# Side-chain changes in a nanobody against a Micrococcaceae cyclase

The starting design is a 120-residue nanobody (VHH) that sits on a largely helical face of a cyclase from Micrococcaceae. The structures and binding effects described here all come from structure prediction, so treat them as plausible estimates and not as measurements.

Target sequence: MAFSLVLHRVADYDAWRTVYDSVAEAEKDAGVTDQSVHRMADDPDNVLVIHHFNTVAAAKAFFDNPDLKDAMQRAGVQGEPRIEFFE

Starting nanobody: EVQLVESGGGLVQPGRSLTLSCAASGFKSYLSQFGWYRQAPGKQRELVAAIIATETKYIDSVRGRFTISRDNAKNSIYLQMNSLRPEDTALYYCARERLDDDEGEPYYYWGQGTQVTVSS

In silico complex, binder last:
């Protein structure tokens, strides 16, 4: 069992969330077994996304997709996201 | 590495339909921005339709007649072309859009194209 933490600021949460929701089912085919989205209480445009995976290797493979970086940028993610892996 | 191969073009009469296919390899395409472009003789290549995940865009002249779609299991992108007109005659290209790391400027991987000819 593994999960990833992704923390990033978004320019517009509703616009970002629309894009995020549009790929959620396809991400299950890429190995995401569960997911949740959290807004920082004191800074709600700072968004935490948790993705669950069967293994850390699957989590790292998911984030090695360069189109994921492009998709984040198109969705309005600002700066470099913080990405961490947990078991 | 990245390869795009179009197929499905041909000669058809006005009013008929064609389905173009673009087989992608060397990457998982479900997060990619794809576009179908076309180039008629003596003209510049123009965007026809684009897809990002499930969001689609079309130029006005094809809206309601053409449908872009994605099959993630087959790593393939399609253009369904209905009610074809002679002015749709062109070489059709599939393209994957990437963004430049620093400036965010688009750049493209292109297929070789598939010819569509609409003629009586």
């Amino acid at each position: 069992m593994a999960f990833s933490l992704v923390l990033h600021r978004v320019a517009d949460y509703d616009a970002w969330r629309t894009v995020y929701d549009s790929v959620a089912e396809a991400e299950k085919d890429a190995g995401v077994t569960d997911q949740s989205v959290h807004r920082m209480a004191d800074d709600p445009d700072n968004v935490l996304v948790i993705h669950h995976f069967n293994t850390v290797a699957a989590a790292k493979a998911f984030f090695d997709n360069p189109d994921l970086k492009d998709a984040m940028q198109r969705a309005g993610v600002q700066g470099e996201p913080r990405i961490e892996f947990f078991e | 590495e990245v390869q795009l191969v179009e197929s499905g073009g041909g000669l058809v009469q006005p009013g008929r339909s064609l389905t173009l296919s673009c087989a992608a390899s060397g990457f998982k395409s479900y997060l990619s921005q794809f576009g179908w472009y076309r180039q008629a003789p003596g003209k510049q290549r123009e965007l026809v339709a684009a897809i990002i995940a499930t969001e689609t865009k079309y130029i006005d002249s094809v809206r309601g007649r053409f449908t872009i779609s994605r099959d993630n299991a087959k790593n393939s992108i399609y253009l369904q072309m209905n009610s074809l007109r002679p002015e749709d005659t062109a070489l059709y290209y599939c393209a994957r859009e990437r963004l430049d790391d620093d400036e965010g400027e688009p750049y493209y991987y292109w297929g070789q194209g598939t010819q569509v000819t609409v003629s009586s």

Numbering runs sequentially along each chain, with no antibody scheme. In the binder's CDR1, Y30 rests against target A26, A30 and F62, and L31 against target V23, D67 and L68. Binder S32 and Q33 hydrogen-bond to target D67 and R74, respectively.

CDR3 supplies the salt bridges: binder R96 to target D67, E97 to R74, R98 to D67 and D70, and D101 to K69. Binder L99 lies across target D70, Q73 and R74. Each round is compared with the reference, meaning the best design so far.

## 1. I52->F

The change I52->F in CDR2 gives a better predicted binder. Isoleucine only grazes target R74, whereas phenylalanine settles against V19, A71 and R74. The larger ring probably fills space between the two nonpolar side chains and the arginine's hydrocarbon stem.

CDR1 gains too: binder Y30 reaches target V23, while binder K28 meets target A30 and makes a backbone hydrogen bond with N65. This variant becomes the reference.

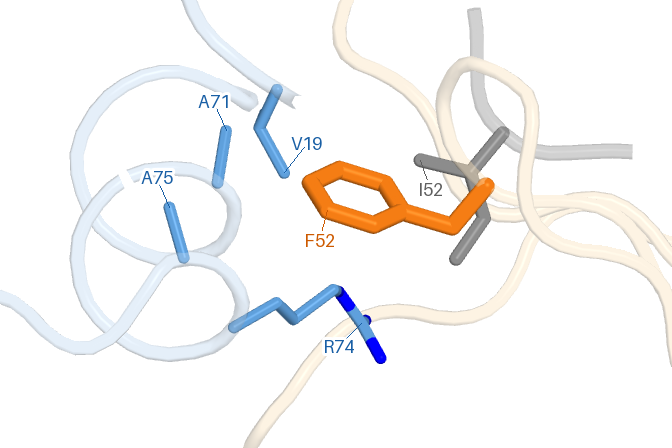
I52->F beside target V19, A71, R74 and A75, with the old side chain in gray, the new one in orange and target residues in blue. Here and below, any dashes link polar atoms that lie close in one sampled model; the description keeps to bonds found in a majority of the models.

## 2. F27->I and L99->F

With F27->I in CDR1 and L99->F in CDR3, the modelled interface deteriorates sharply. In the reference, binder F27 just brushes target D67, while L99 lies along target D70, Q73 and R74 and has a backbone hydrogen bond with D70. The variant cannot be placed reliably on the target, so its contacts are unknown. A rigid ring may fit badly at 99, or F27 may support the shape of CDR1.

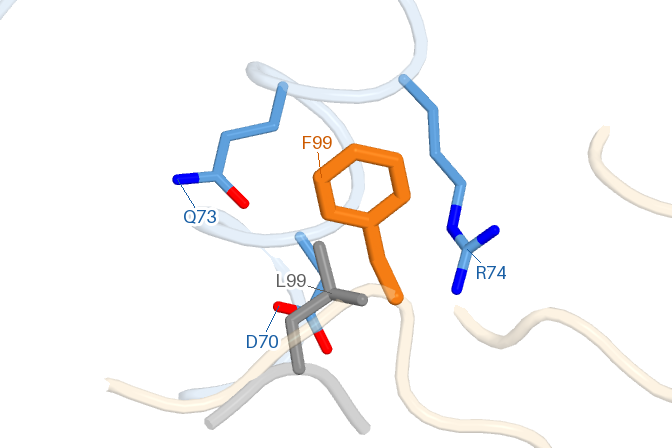
L99->F with target D70, Q73 and R74.

## 3. F52->Q and L99->N

Combining F52->Q with L99->N makes a much poorer predicted binder. Both changes put a polar amide where a hydrophobic side chain covers the target, at V19, A71 and R74 for binder F52 and at D70, Q73 and R74 for L99. No dependable binding mode emerges. Amides are costly to bury without hydrogen-bond partners, which could be the trouble at either position.

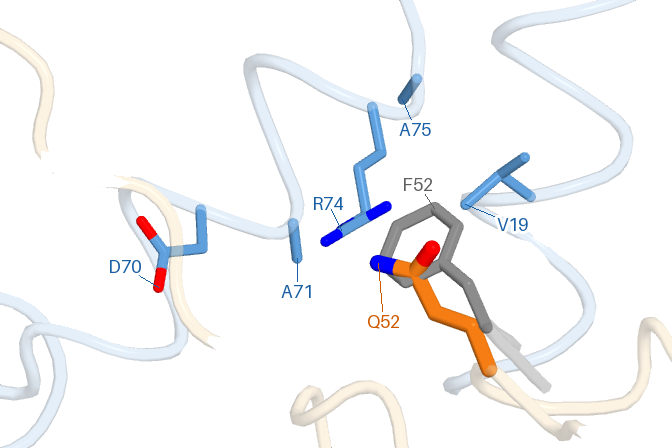
F52->Q near target V19, D70, A71, R74 and A75.

## 4. R96->T

R96->T alone causes a large deterioration in the modelled interface. The binder's arginine forms a salt bridge with target D67, and threonine is both uncharged and much shorter. The variant has no trustworthy placement to inspect, but losing that charge pair is a likely cause.

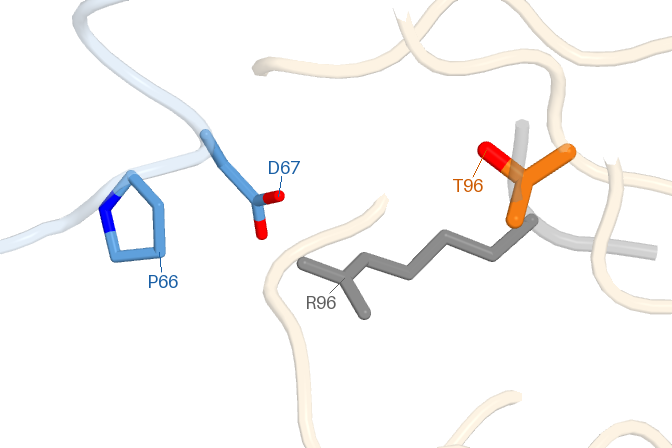
R96->T shown with target P66 and D67.

## 5. R96->K

R96->K yields a poorer predicted binder. Lysine keeps the salt bridge to target D67, which may be why the drop is smaller than with threonine. However, binder K28 and Y30 both lose touch with target A30, and the backbone hydrogen bond between K28 and target N65 disappears. Charge seems to be only part of the job, with arginine's reach and flat guanidinium group perhaps helping to seat CDR1.

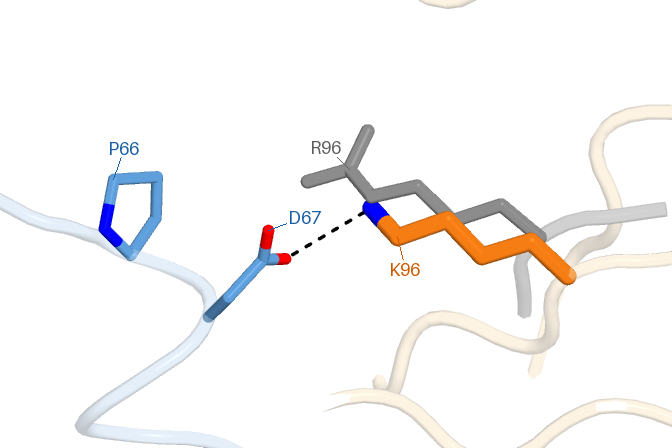
R96->K shown with target P66 and D67.

## 6. E97->W

The modelled interface deteriorates with E97->W. Glutamate holds target R74 through a salt bridge and a backbone hydrogen bond, while tryptophan finds no lasting contact. Its neighbors suffer as well: binder R98 loses its bridges to target D67 and D70, and L99 comes off target R74. Binder E55 picks up a salt bridge to R74, but this apparently cannot make up for the disturbed CDR3.

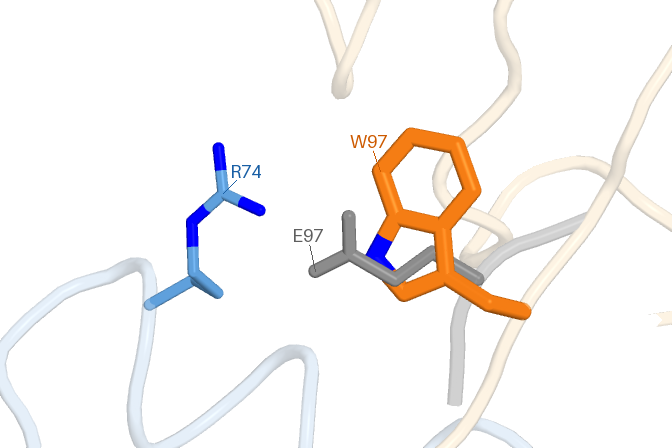
E97->W and target R74.

## 7. Y30->V

After Y30->V, the nanobody is a far poorer predicted binder. The reference tyrosine spans target V23, A26, E27 and A30, of which valine reaches only V23. The rest of CDR1 loosens, losing the hydrogen bonds from K28 to target N65 and from S32 to target D67, along with the contact between L31 and target L68.

New contacts from binder A53 to target V19 and from T54 to target T18 do not compensate. The broad ring plausibly anchors the whole loop.

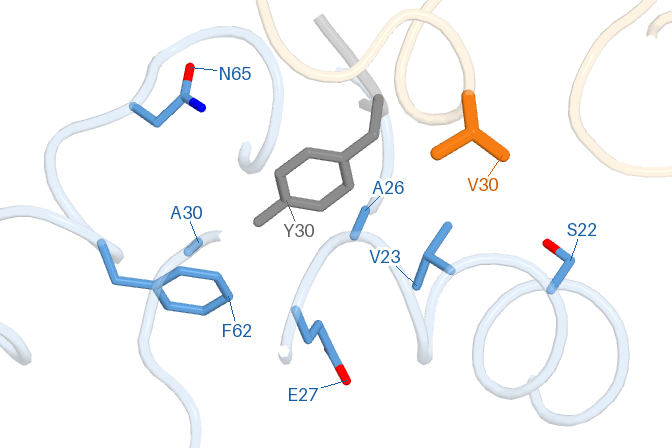
Y30->V among target S22, V23, A26, E27, A30, F62 and N65.

## 8. E97->Q and L99->Y

This round pairs E97->Q with L99->Y, and the modelled interface deteriorates badly. Glutamine removes the charge that pairs with target R74, and tyrosine adds bulk where leucine fits against target D70, Q73 and R74. The prediction settles on no clear complex. As in round 2, an aromatic at 99 accompanies a large loss, but neither round tests it alone.

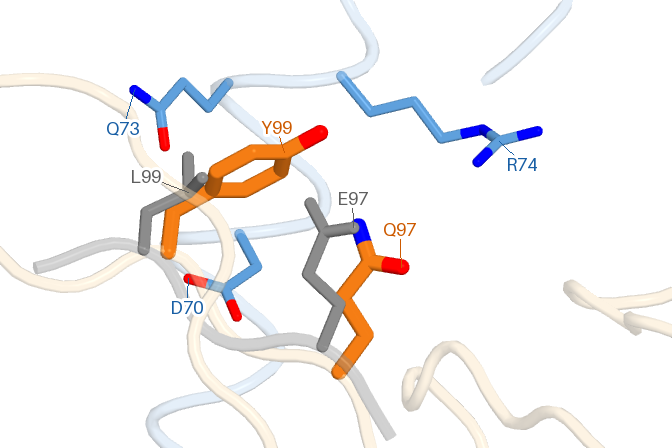
E97->Q and L99->Y with target D70, Q73 and R74.

## 9. E97->D

E97->D produces a poorer predicted binder. Aspartate keeps the negative charge but is one methylene shorter, and it only skims target D70 and R74. Both the salt bridge and the backbone hydrogen bond to R74 are gone. This suggests that the position needs glutamate's length as well as its charge.

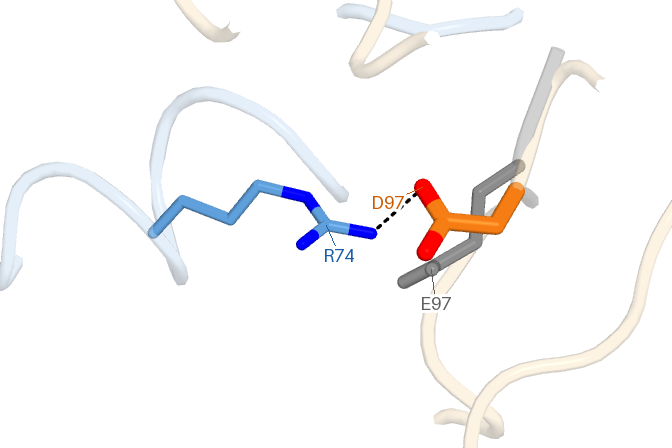
E97->D and target R74.

## 10. K28->L and S32->Y

Making K28->L and S32->Y together in CDR1 leaves a much poorer predicted binder. In the reference, binder K28 touches target A30 and has a backbone hydrogen bond with N65, while S32 hydrogen-bonds to target D67. Where the variant sits is uncertain. Tyrosine may be too large for the serine's place, although the leucine could also contribute.

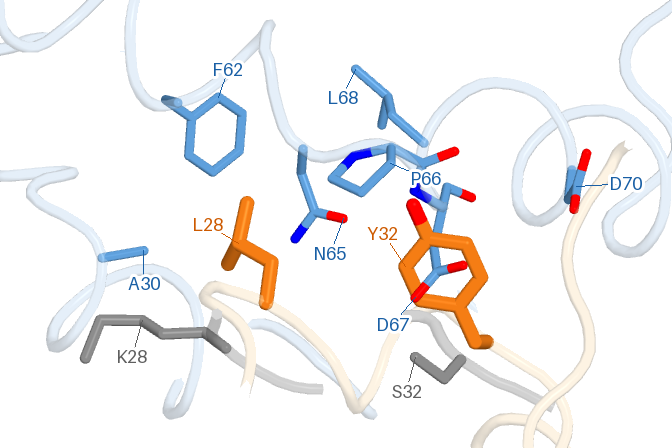
K28->L and S32->Y, with the variant laid onto the earlier design's pose, near target A30, F62, N65, P66, D67, L68 and D70.

## 11. R96->H and R98->F

Under R96->H plus R98->F, the modelled interface deteriorates severely. Both binder arginines pair with target D67 in the reference, and R98 also bridges to target D70 and leans on P66. Histidine is mostly neutral at physiological pH and phenylalanine has no charge, so this acidic patch presumably loses its positive partners. The complex is too uncertain to confirm that.

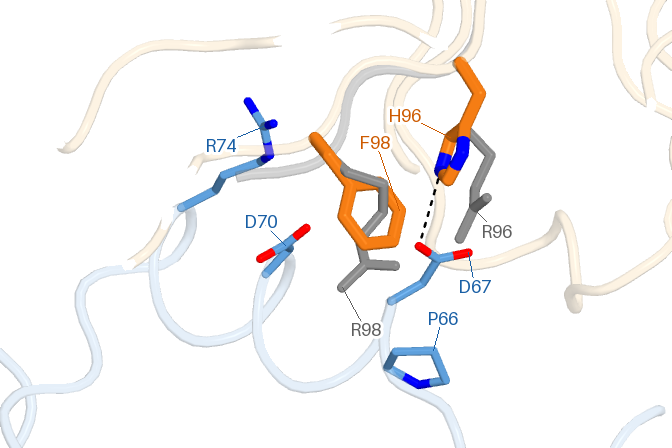
R96->H and R98->F with target P66, D67, D70 and R74.

## 12. L31->F and S32->D

The variant carrying L31->F and S32->D is a far poorer predicted binder. Binder L31 ordinarily nestles against target D67, L68 and A71, beside the hydrogen bond from S32 to D67. No reliable arrangement is found after the changes. Aspartate could repel target D67 and phenylalanine could crowd the helix, but the two effects cannot be separated here.

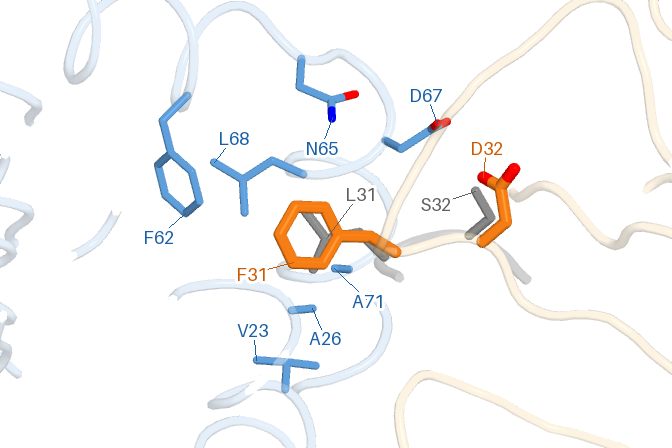
L31->F and S32->D among target V23, A26, F62, N65, D67, L68 and A71.

## 13. Q33->E

With Q33->E, the modelled interface deteriorates greatly. Glutamine lies against target R74 and hydrogen-bonds to it, so glutamate might look like an easy salt bridge. Yet the variant has no well-defined position on the target, and the contacts do not explain why. One possibility is that another acid is unwelcome where binder E97 already pairs with that arginine.

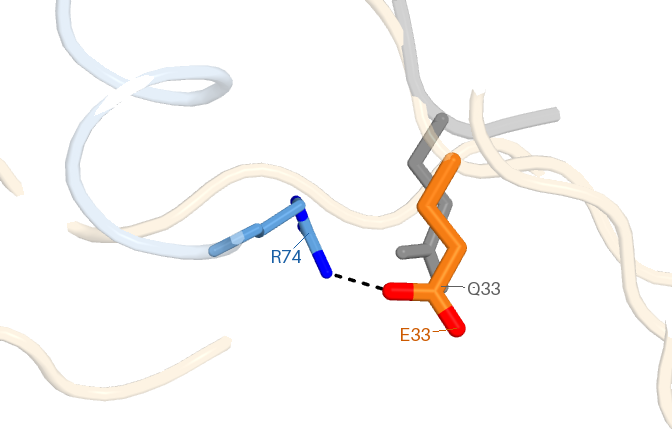
Q33->E and target R74.

## 14. A53->G and E55->L

Together, A53->G and E55->L in CDR2 make a far better predicted binder. Binder E55 has no persistent target contact, whereas leucine lies against target T18, V19 and S22. Position 53 stays at the fringe as either alanine or glycine. Between them, binder T54 gains a backbone-to-backbone hydrogen bond with target S22.

Binder F52 also reaches target V23, and Y30 trades target V23 for F62. Binder K28 gives up target A30 and N65, so those contacts appear dispensable. Leucine probably buries nonpolar surface while glycine lets the backbone adjust, though neither change is tested alone. Both carry forward with F52 as the new reference.

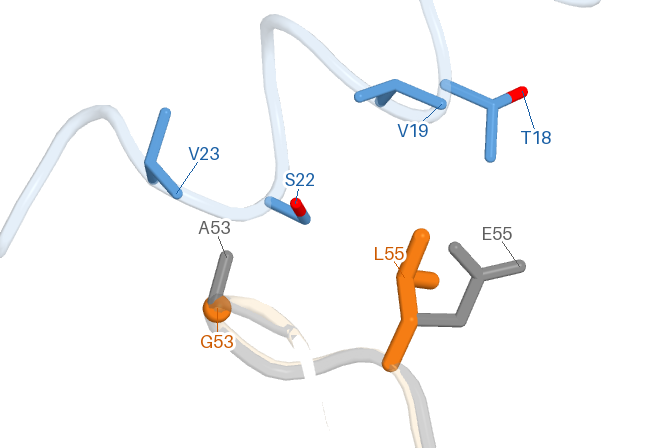
A53->G and E55->L, with the old binder laid onto the new pose, beside target T18, V19, S22 and V23.

## 15. R98->N and G104->H

Introducing R98->N and G104->H makes the modelled interface deteriorate steeply. In the current reference, binder R98 rests on target P66 and D70 and forms a salt bridge with D70. Asparagine makes only glancing contact with target D70 and R74. Binder position 104 goes from brushing target Q73 to having no consistent contact.

Elsewhere, binder F52 gains target R74 and Y30 loses target F62. The missing arginine is the likelier cause, but replacing a glycine could also strain CDR3.

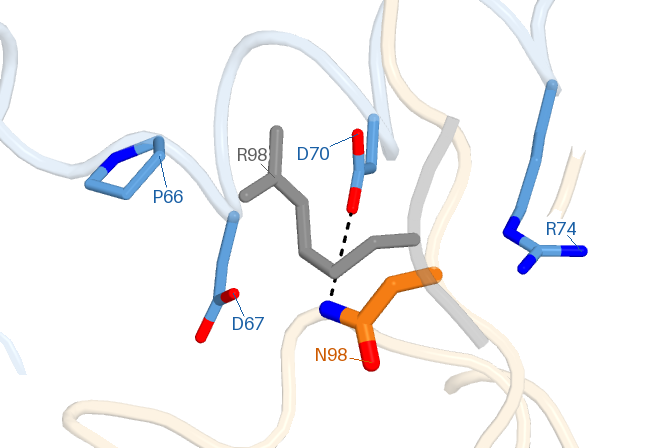
R98->N with target P66, D67, D70 and R74.

## 16. F34->L

The modelled interface improves with F34->L. Neither side chain makes sustained contact with the target, and the contact gained is between binder L31 and target F62. The effect therefore looks indirect, perhaps because a smaller residue lets CDR1 settle differently. This change is kept.

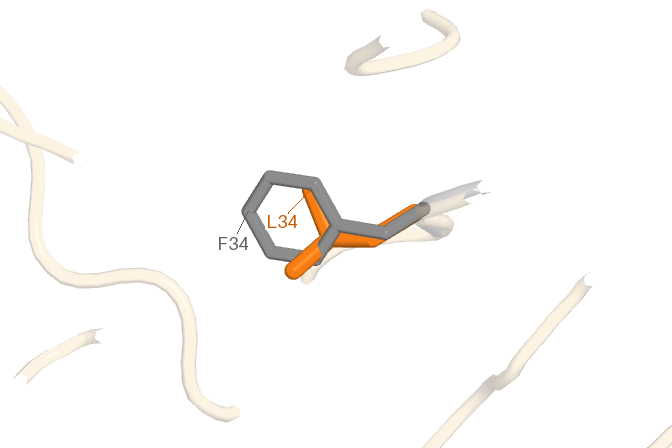
F34->L, with no target residue close enough to be drawn.

## What this target wants from a binder

The best design overall carries F34->L, I52->F, A53->G and E55->L. It is a far better predicted binder than the start, and its interface is modelled with confidence.

Final nanobody: EVQLVESGGGLVQPGRSLTLSCAASGFKSYLSQLGWYRQAPGKQRELVAAIFGTLTKYIDSVRGRFTISRDNAKNSIYLQMNSLRPEDTALYYCARERLDDDEGEPYYYWGQGTQVTVSS

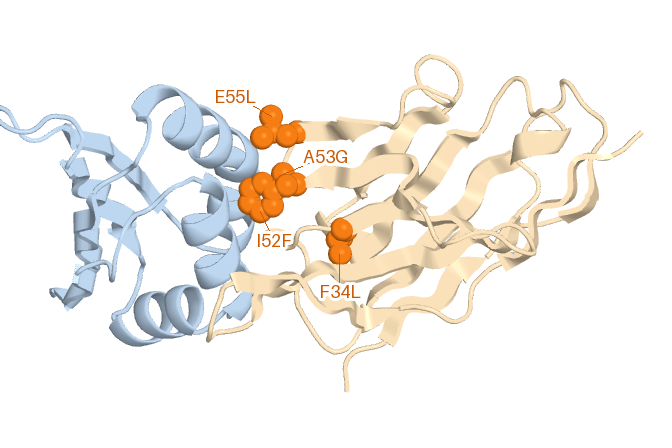
The whole final complex, with the target in pale blue, the binder in pale orange and side chains that differ from the start as orange spheres.

The predictions favor hydrophobic cover over the target surface from T18 to A30 and nearby F62, L68 and A71. On the binder, that means aromatic rings at 30 and 52 and leucines at 31 and 55. G53 accompanies L55 in the arrangement that bonds T54 to the backbone of target S22, and L34 appears to help indirectly.

Along the target's charged helix, they favor complementary charges with enough reach: binder arginines at 96 and 98 for target D67 and D70, and glutamate at 97 for target R74. Binder S32, Q33 and L99 complete this region with a small hydrogen-bond donor, a neutral amide and an aliphatic side chain. Binder D101 pairs with target K69 but is never varied.

The predictions argue against shrinking binder Y30, replacing R96 or E97 even with a residue of like charge, and putting an acid at 33. Aromatic or polar residues at 99, bulk or negative charge at 32, and loss of the arginine at 98 also look unfavorable, although that evidence comes only from paired changes.